Designing a minibinder for a Flavobacterium thiosulfate sulfurtransferase

The starting design is a 63-residue minibinder, two helices joined by a loop, with no reliable predicted position on its target, a thiosulfate sulfurtransferase from Flavobacterium. All structures and outcomes here are computed rather than measured, with each replacement's effect inferred from a predicted interface.

Target sequence: MKSKILFSTIFFFTLFFSYAQIKTVEVNAFAKEIKTTQKPQILDVRTPEEFAGGHIDNAANIDWQNENFVKNTEKLDKNKPVYVYCRSGKRSLKASEKLEELGFKKIYNLDGGYLQWNAESTKTAK

Starting design: SKIEKLKKEVKNLEDDAIYLFRLAKKYPKDKKARELYRETKIKFNIVMIKLFIAIIELEKEEQ

Computed backbone of the complex, before any changes:
Amino acid sequence: MKSKILFSTIFFFTLFFSYAQIKTVEVNAFAKEIKTTQKPQILDVRTPEEFAGGHIDNAANIDWQNENFVKNTEKLDKNKPVYVYCRSGKRSLKASEKLEELGFKKIYNLDGGYLQWNAESTKTAK
Amino acid sequence: SKIEKLKKEVKNLEDDAIYLFRLAKKYPKDKKARELYRETKIKFNIVMIKLFIAIIELEKEEQ
């Protein structure tokens, strides 16, 4: 009864807490998720200059490196999926971790960022 | 400022290169990730040189 029950209880508890809401997905999976979601919350966490140079359609720009990042995300719905990307995936992973801390339930991070998105887009569409 | 913008871009390019190197290792058949890594390294070096020049120019103006 002692250690076996305790380990089973701890495993369920840790599994429950480790039920991570951040999924880092490749470009094709990211695109598919967005396409099948009505009015998806797409978050570009790059600088405004990077955003102006090209971005995913319907993305909102909230710069991760801006001191008001947390305040600027208050308008997002924490109970709906958020699709986060940056240039390569590093800033957006950091932003995703912050969003999880803020209570966002489902977060998709784009592996390879806008660099991979743009490369794939030029292959298949104009 | 010019120097602060360049410092930020250097940091972002360094982070990009680290991330893209990891991505290229994770998906070794994906040539695009390796290509992006190499391009990012080149841009990092260029921006580092621009930053160094900007710092030297500022120091000359203070003289």

Replacements are always in the binder. Each design is built from, and compared with, the best design so far.

1. Predict the direction in which E9->K + Y19->M + L23->K shifts affinity for the target. All three lie in helix 1 and have no defined contacts to begin with. Result: Downward; affinity likely drops. The binder still finds no settled position, so contacts cannot explain the decline, and the starting design is kept.

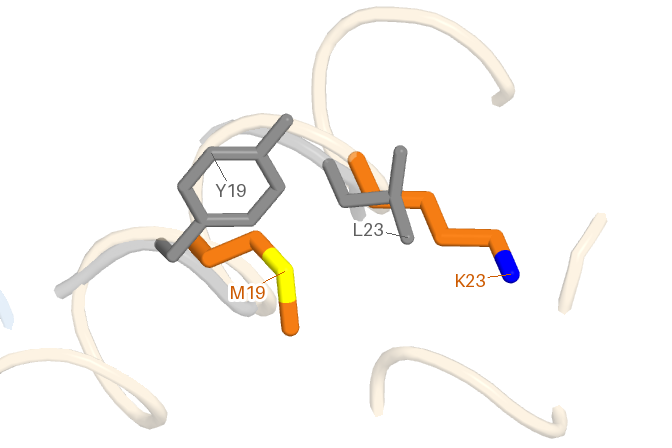
Y19->M and L23->K are superimposed with no target residue close enough to draw; in all close-ups, old side chains are gray, new ones orange and target residues blue. Only one of the repeated predictions is pictured each time, with dashes for its possible hydrogen bonds; the text counts only contacts that most of the models share.

2. Does L36->F, at a helix 2 position with no defined contacts, cost us anything in predicted binding? Result: No, it brings a large predicted gain. The binder now docks convincingly, with F36 resting against the target's helical L115, Q116 and A119. The broader aromatic side chain probably covers this partly nonpolar patch better than leucine, anchoring the binder. This becomes the best design so far.

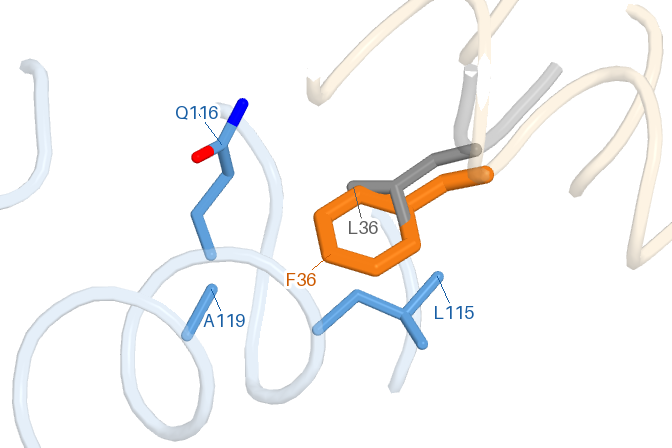
L36->F is shown with target residues L115, Q116 and A119.

3. True or false: D15->Y would boost predicted affinity. D15, in helix 1, lies against the target's K90. Result: False; predicted affinity falls sharply. The binder no longer docks reliably. An acidic side chain suits a neighboring lysine, and a bulky, neutral tyrosine probably forfeits that attraction.

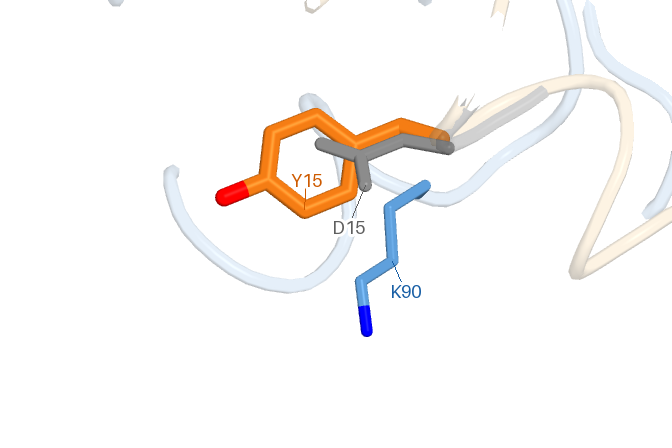
D15->Y is overlaid beside target residue K90.

4. Which way does L58->H shift expected affinity? L58 sits late in helix 2 and makes no lasting contact with the target. Result: Neither direction; affinity is likely about unchanged. H58 also stays clear of the target, which probably explains the tolerance. The replacement is not kept at this stage.

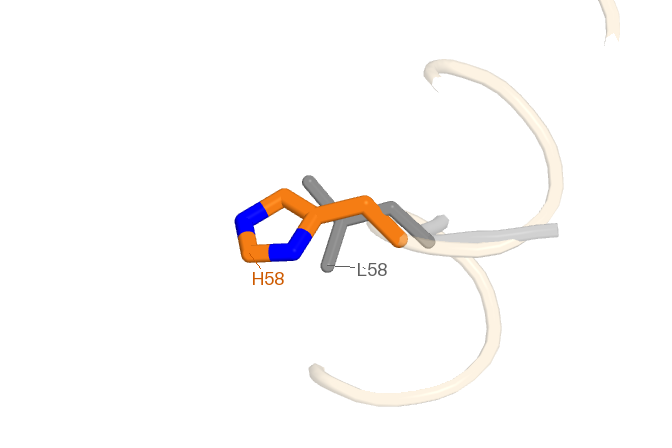
L58->H is shown with no target residue near enough to draw.

5. Does Y19->W + L20->R + L23->I cost any predicted binding? In helix 1, Y19 lies across the target's S88, G89, K90 and D111, hydrogen-bonding to the last. L20 meets the target's S88 and L115, and L23 meets its D111. Result: Yes, much predicted binding is lost. No dependable docking remains. A larger ring at 19 or a charge beside the target's L115 could spoil the fit, but the effects cannot be separated.

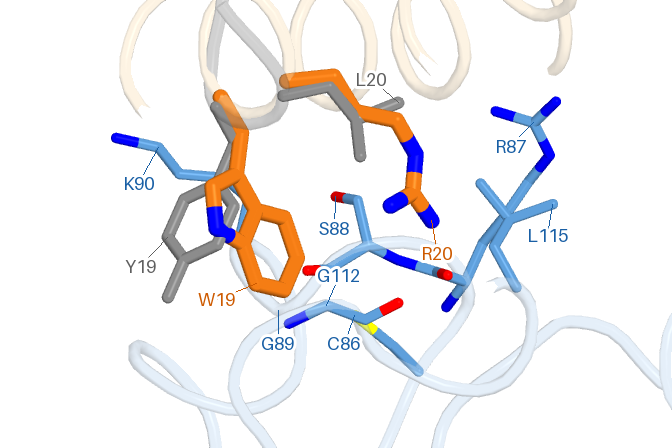
Y19->W and L20->R are overlaid near target residues S88, G89, K90 and L115.

6. True or false: K5->E + Y19->F + L23->I would raise modelled affinity. In helix 1, K5 grazes the target's E49, while Y19 and L23 both meet its D111. Result: False; modelled affinity goes far down. The binder's placement becomes uncertain. Phenylalanine lacks the hydroxyl for bonding to D111, E5 could repel E49, and isoleucine branches differently from leucine; any of these may contribute.

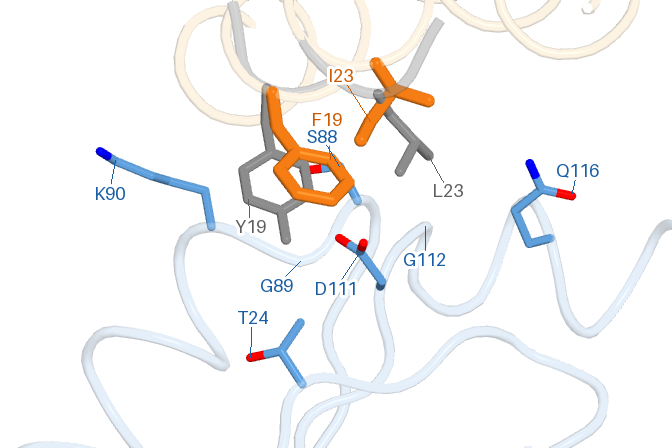
Y19->F and L23->I are overlaid near target residues S88, G89, K90 and D111.

7. Predict how N12->F shifts affinity. N12, in helix 1, hydrogen-bonds to the target's Q65 and leans on its R91. Result: Downward; affinity likely drops a long way. The model can no longer place the binder with confidence. This polar spot seems to favor a compact hydrogen-bonding side chain over a large ring.

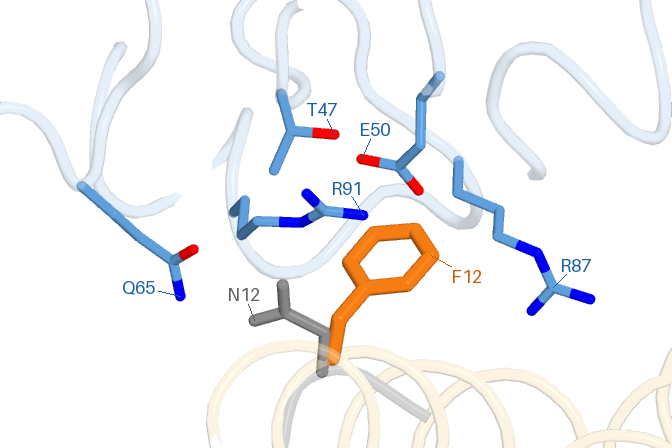
N12->F is overlaid near target residues T47, E50, Q65, R87 and R91.

8. Is there a predicted binding cost to Y19->Q + L23->N + Y27->R + A33->S? Y19 covers the target's S88 to K90, and both Y19 and L23 meet its D111. Y27, in the binder's loop, brushes D111, and A33, in helix 2, brushes the target's Q116. Result: Yes, the predicted loss is large. Docking becomes unreliable. Smaller polar residues at 19 and 23 plausibly remove useful packing surface, though no one replacement can be blamed.

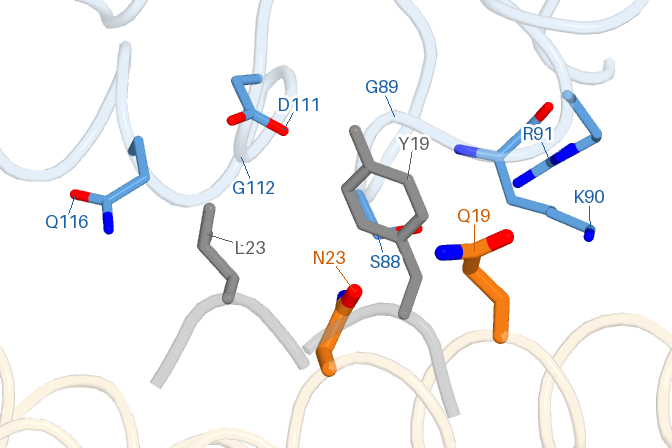
Y19->Q and L23->N are overlaid near target residues S88, G89, K90 and D111.

9. True or false: L20->I would boost expected affinity. L20 nestles against the target's S88 and L115. Result: False; expected affinity drops steeply. The binder loses its defined position. Isoleucine is similarly large and nonpolar but branches nearer the backbone, so shape seems to matter here, or else leucine's greater tendency to form a helix.

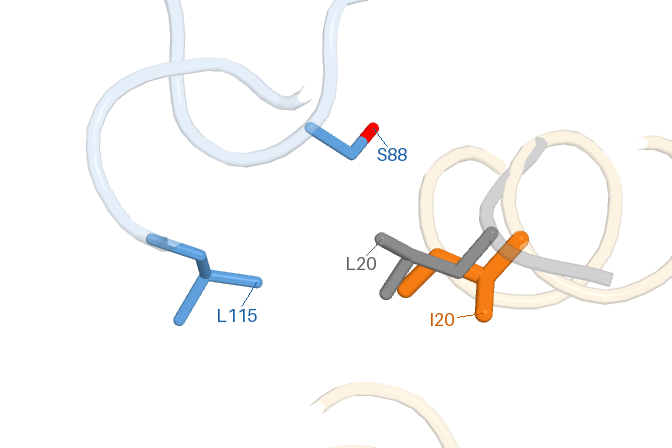
L20->I is overlaid beside target residues S88 and L115.

10. In which direction does Y27->F move predicted affinity? This loop tyrosine only skims the target's D111. Result: Downward; affinity likely drops. F27 skims D111 too, so the contacts offer no explanation. A wholly nonpolar ring may be less comfortable beside the acidic group.

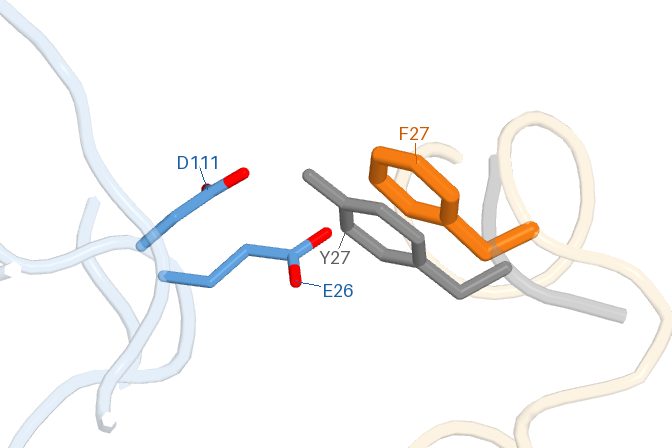
Y27->F is shown with target residues E26 and D111.

11. Does L23->R + K26->H + T40->E cost us modelled binding? In helix 1, L23 rests on the target's D111 and K26 forms a salt bridge with it. In helix 2, T40 hydrogen-bonds to and lies against the target's R87. Result: Yes, modelled binding is much weaker. R23 pairs with D111, touches the target's G112 and hydrogen-bonds to its Q116, while E40 forms a salt bridge with R87. However, H26 loses hold of the target, and other binder residues give up contacts: D15 its packing on K90, Y19 its packing on D111, and D30 its hydrogen bond to Q116. The new charge pairs apparently fail to offset the disturbance.

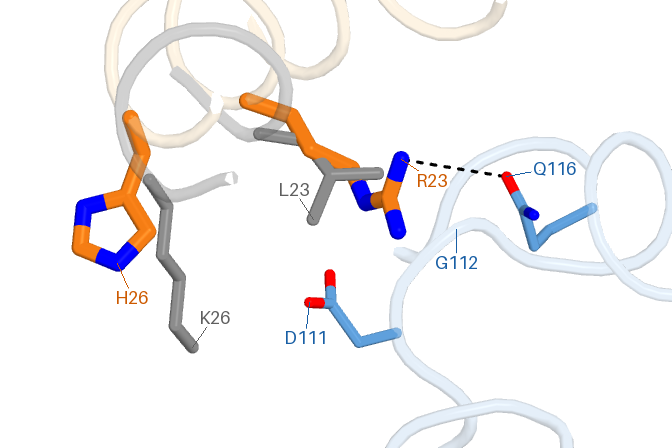
L23->R and K26->H are shown with target residues D111, G112 and Q116.

12. True or false: L23->S, which shortens a side chain resting on the target's D111, would improve predicted affinity. Result: False; predicted affinity goes down greatly. S23 makes no lasting contact. The binder's Y19 stops packing on D111, its K26 loses the salt bridge there, and its L20 leaves the target's L115. Position 23 probably needs enough length to support this edge of the interface.

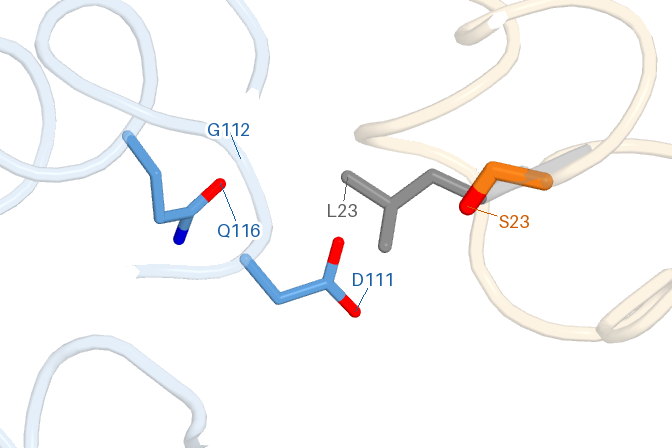
L23->S is shown with target residues D111, G112 and Q116.

13. Predict the affinity shift for L13->A + Y27->A + D30->F + K32->L. L13, Y27 and K32 lightly touch the target's R87, D111 and Q116, respectively, and D30, in the binder's loop, hydrogen-bonds to Q116. Result: Downward; affinity likely falls heavily. Both alanines are out of contact, F30 lies against D111, and L32 just reaches the target's A119. Trading a hydrogen bond for a ring beside an acid looks unfavorable, but that replacement is not isolated.

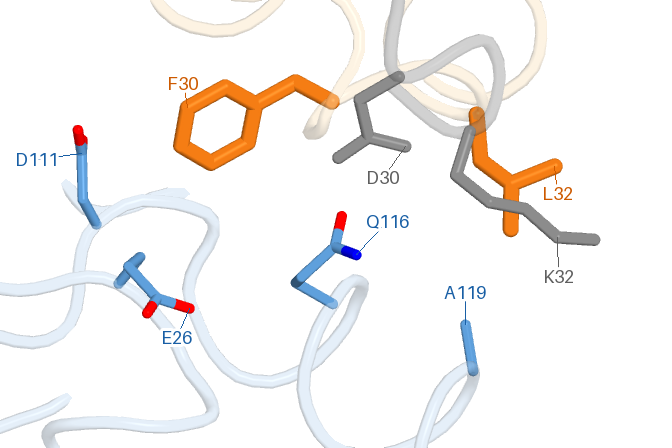
D30->F and K32->L are shown with target residues E26, D111, Q116 and A119.

14. Does Y27->N, at the loop position that brushes the target's D111, cost any expected binding? Result: No cost; predicted binding roughly holds. N27 has no persistent contact, so the ring seems dispensable. Together with design 10, this suggests that polarity matters more here than packing. Y27 is retained.

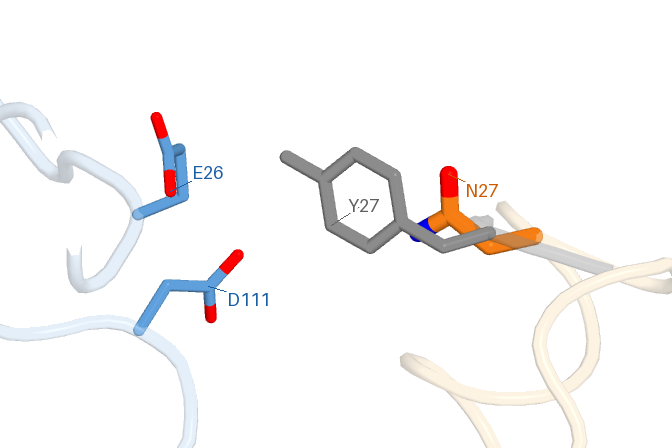
Y27->N is shown with target residues E26 and D111.

15. True or false: D15->Y + K32->Y + F36->Y would boost modelled affinity. D15 meets the target's K90, K32 grazes its Q116, and F36 covers its L115, Q116 and A119. Result: False; modelled affinity falls a great deal. The docking is again uncertain. D15->Y does this alone in design 3, so little can be learned about tyrosine at 32 or 36.

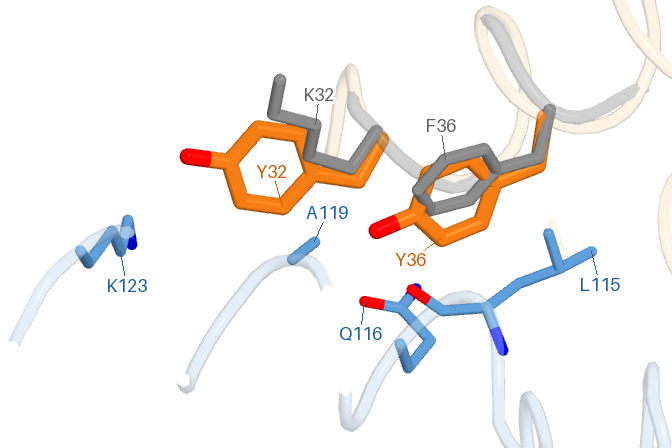
F36->Y and K32->Y are overlaid near target residues L115, Q116, A119 and K123.

16. Predict which way K5->I + K8->R + L23->K + L58->H shifts affinity. K5 grazes the target's E49 and L23 rests on its D111, while K8, in helix 1, and L58 make no lasting contact. Result: Upward; affinity likely rises greatly. I5 now packs against E49, R8 meets the target's T47 and forms a salt bridge with its D63, and K23 forms one with D111. H58 remains out of contact. The binder's L13 settles onto the target's R87, although Y19 lets go of D111 and D15 no longer packs on K90. Long basic side chains reaching target acids plausibly explain the gain, but the credit belongs to the set: L23->K also appears in design 1, which lacks F36. All four replacements enter the best design so far.

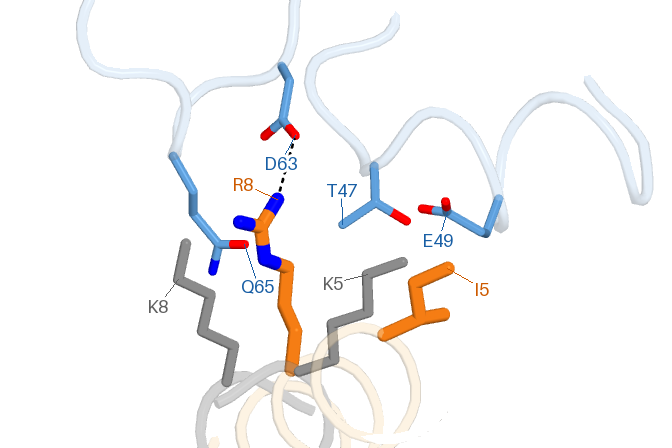
K8->R and K5->I are shown with target residues T47, E49, D63 and Q65.

17. Does L13->Y + D15->F + L20->I cost us predicted binding? L13 lies against the target's R87, D15 has a salt bridge with its K90, and L20 rests on its S88. Result: Yes, predicted binding is far weaker. The binder has no trustworthy placement. This echoes designs 3 and 9, where a ring at 15 and isoleucine at 20 are each damaging alone, so the effect of Y13 remains unknown.

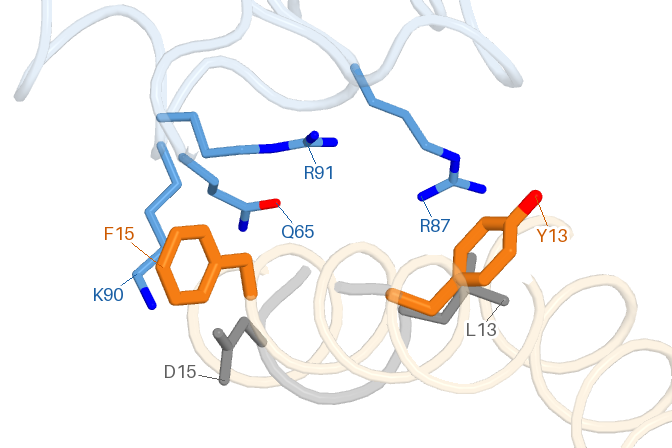
D15->F and L13->Y are overlaid near target residues Q65, R87, K90 and R91.

18. True or false: K32->S + K43->E + E62->Q would raise expected affinity. All are in helix 2, where K32 brushes the target's Q116 and A119, and K43 and E62 make no lasting contact. Result: True, expected affinity goes up. E43 forms a salt bridge with the target's R87, S32 just touches Q116, and Q62 stays clear. The binder's D15 also packs on the target's K90 again. Turning a like charge near R87 into an opposite one is the likeliest reason, though it is not tested alone. All three are carried forward into the best design so far.

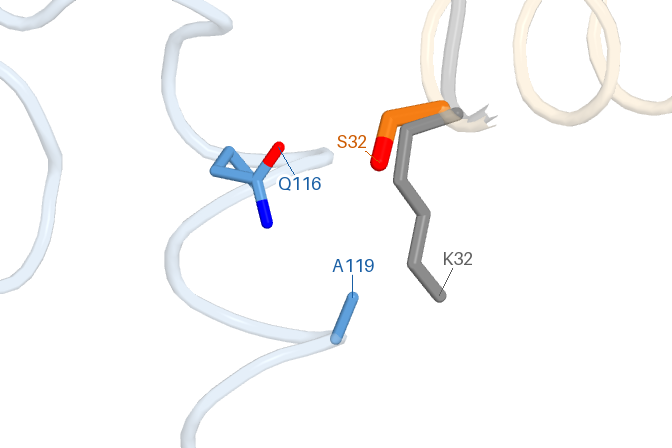
K32->S is shown with target residues Q116 and A119.

19. Predict the direction in which N12->Y shifts affinity. N12 still hydrogen-bonds to the target's Q65 and leans on its R91. Result: Downward; affinity likely drops. Y12 spreads over the target's T47, E50, R87 and R91, but the bond to Q65 is gone, and the binder's R8 loses both T47 and D63. As with phenylalanine, a ring seems too bulky here, and its extra packing apparently displaces more useful contacts.

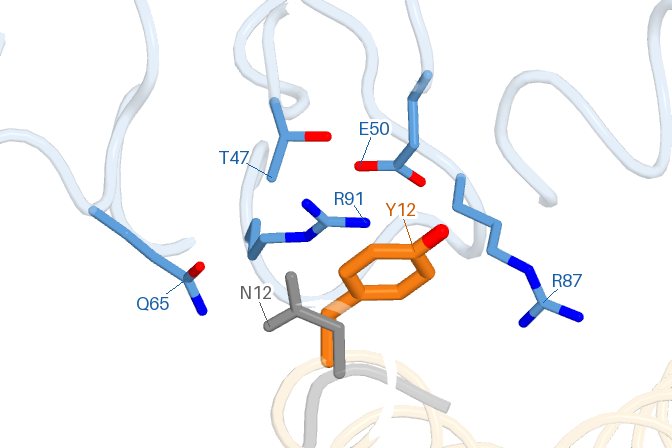
N12->Y is shown with target residues T47, E50, Q65, R87 and R91.

The best design overall is design 18, which carries K5->I + K8->R + L23->K + K32->S + L36->F + K43->E + L58->H + E62->Q. Its interface is modelled with confidence, and its predicted binding is far better than that of the starting design.

Final design: SKIEILKREVKNLEDDAIYLFRKAKKYPKDKSAREFYRETKIEFNIVMIKLFIAIIEHEKEQQ

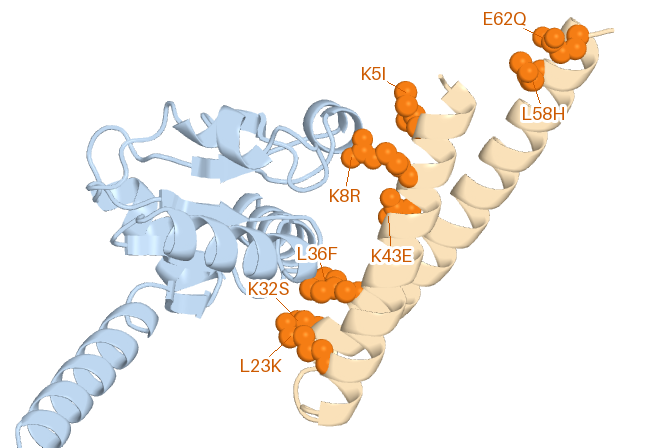
The whole final complex is shown with the target pale blue, the binder pale orange and side chains that differ from the start as orange spheres.

Against this target, the predictions favor a nonpolar anchor combined with well-placed charges. The clearest single gain is phenylalanine at binder position 36, on the target's L115, Q116 and A119. Along the target's loop from R87 to G89 and the adjoining K90, the favored binder residues are L13, an acidic D15, an aromatic Y19 and a leucine at 20, although 13 and 19 are only ever changed alongside other positions. The target's R87 is met by the binder's T40 and the acids D16 and E43, with D16 also hydrogen-bonding to the target's S88.

On either side, the predictions favor long basic side chains facing target acids: R8 toward D63 and K23 toward D111, both introduced with I5, which packs on the target's E49. Binder position 12 suits a small polar residue that shares the target's Q65 with R8 as a hydrogen-bond partner. The models disfavor aromatic rings at 12 or 15, isoleucine at 20, serine at 23 and phenylalanine at 27, as well as new contacts that come at the expense of established ones nearby.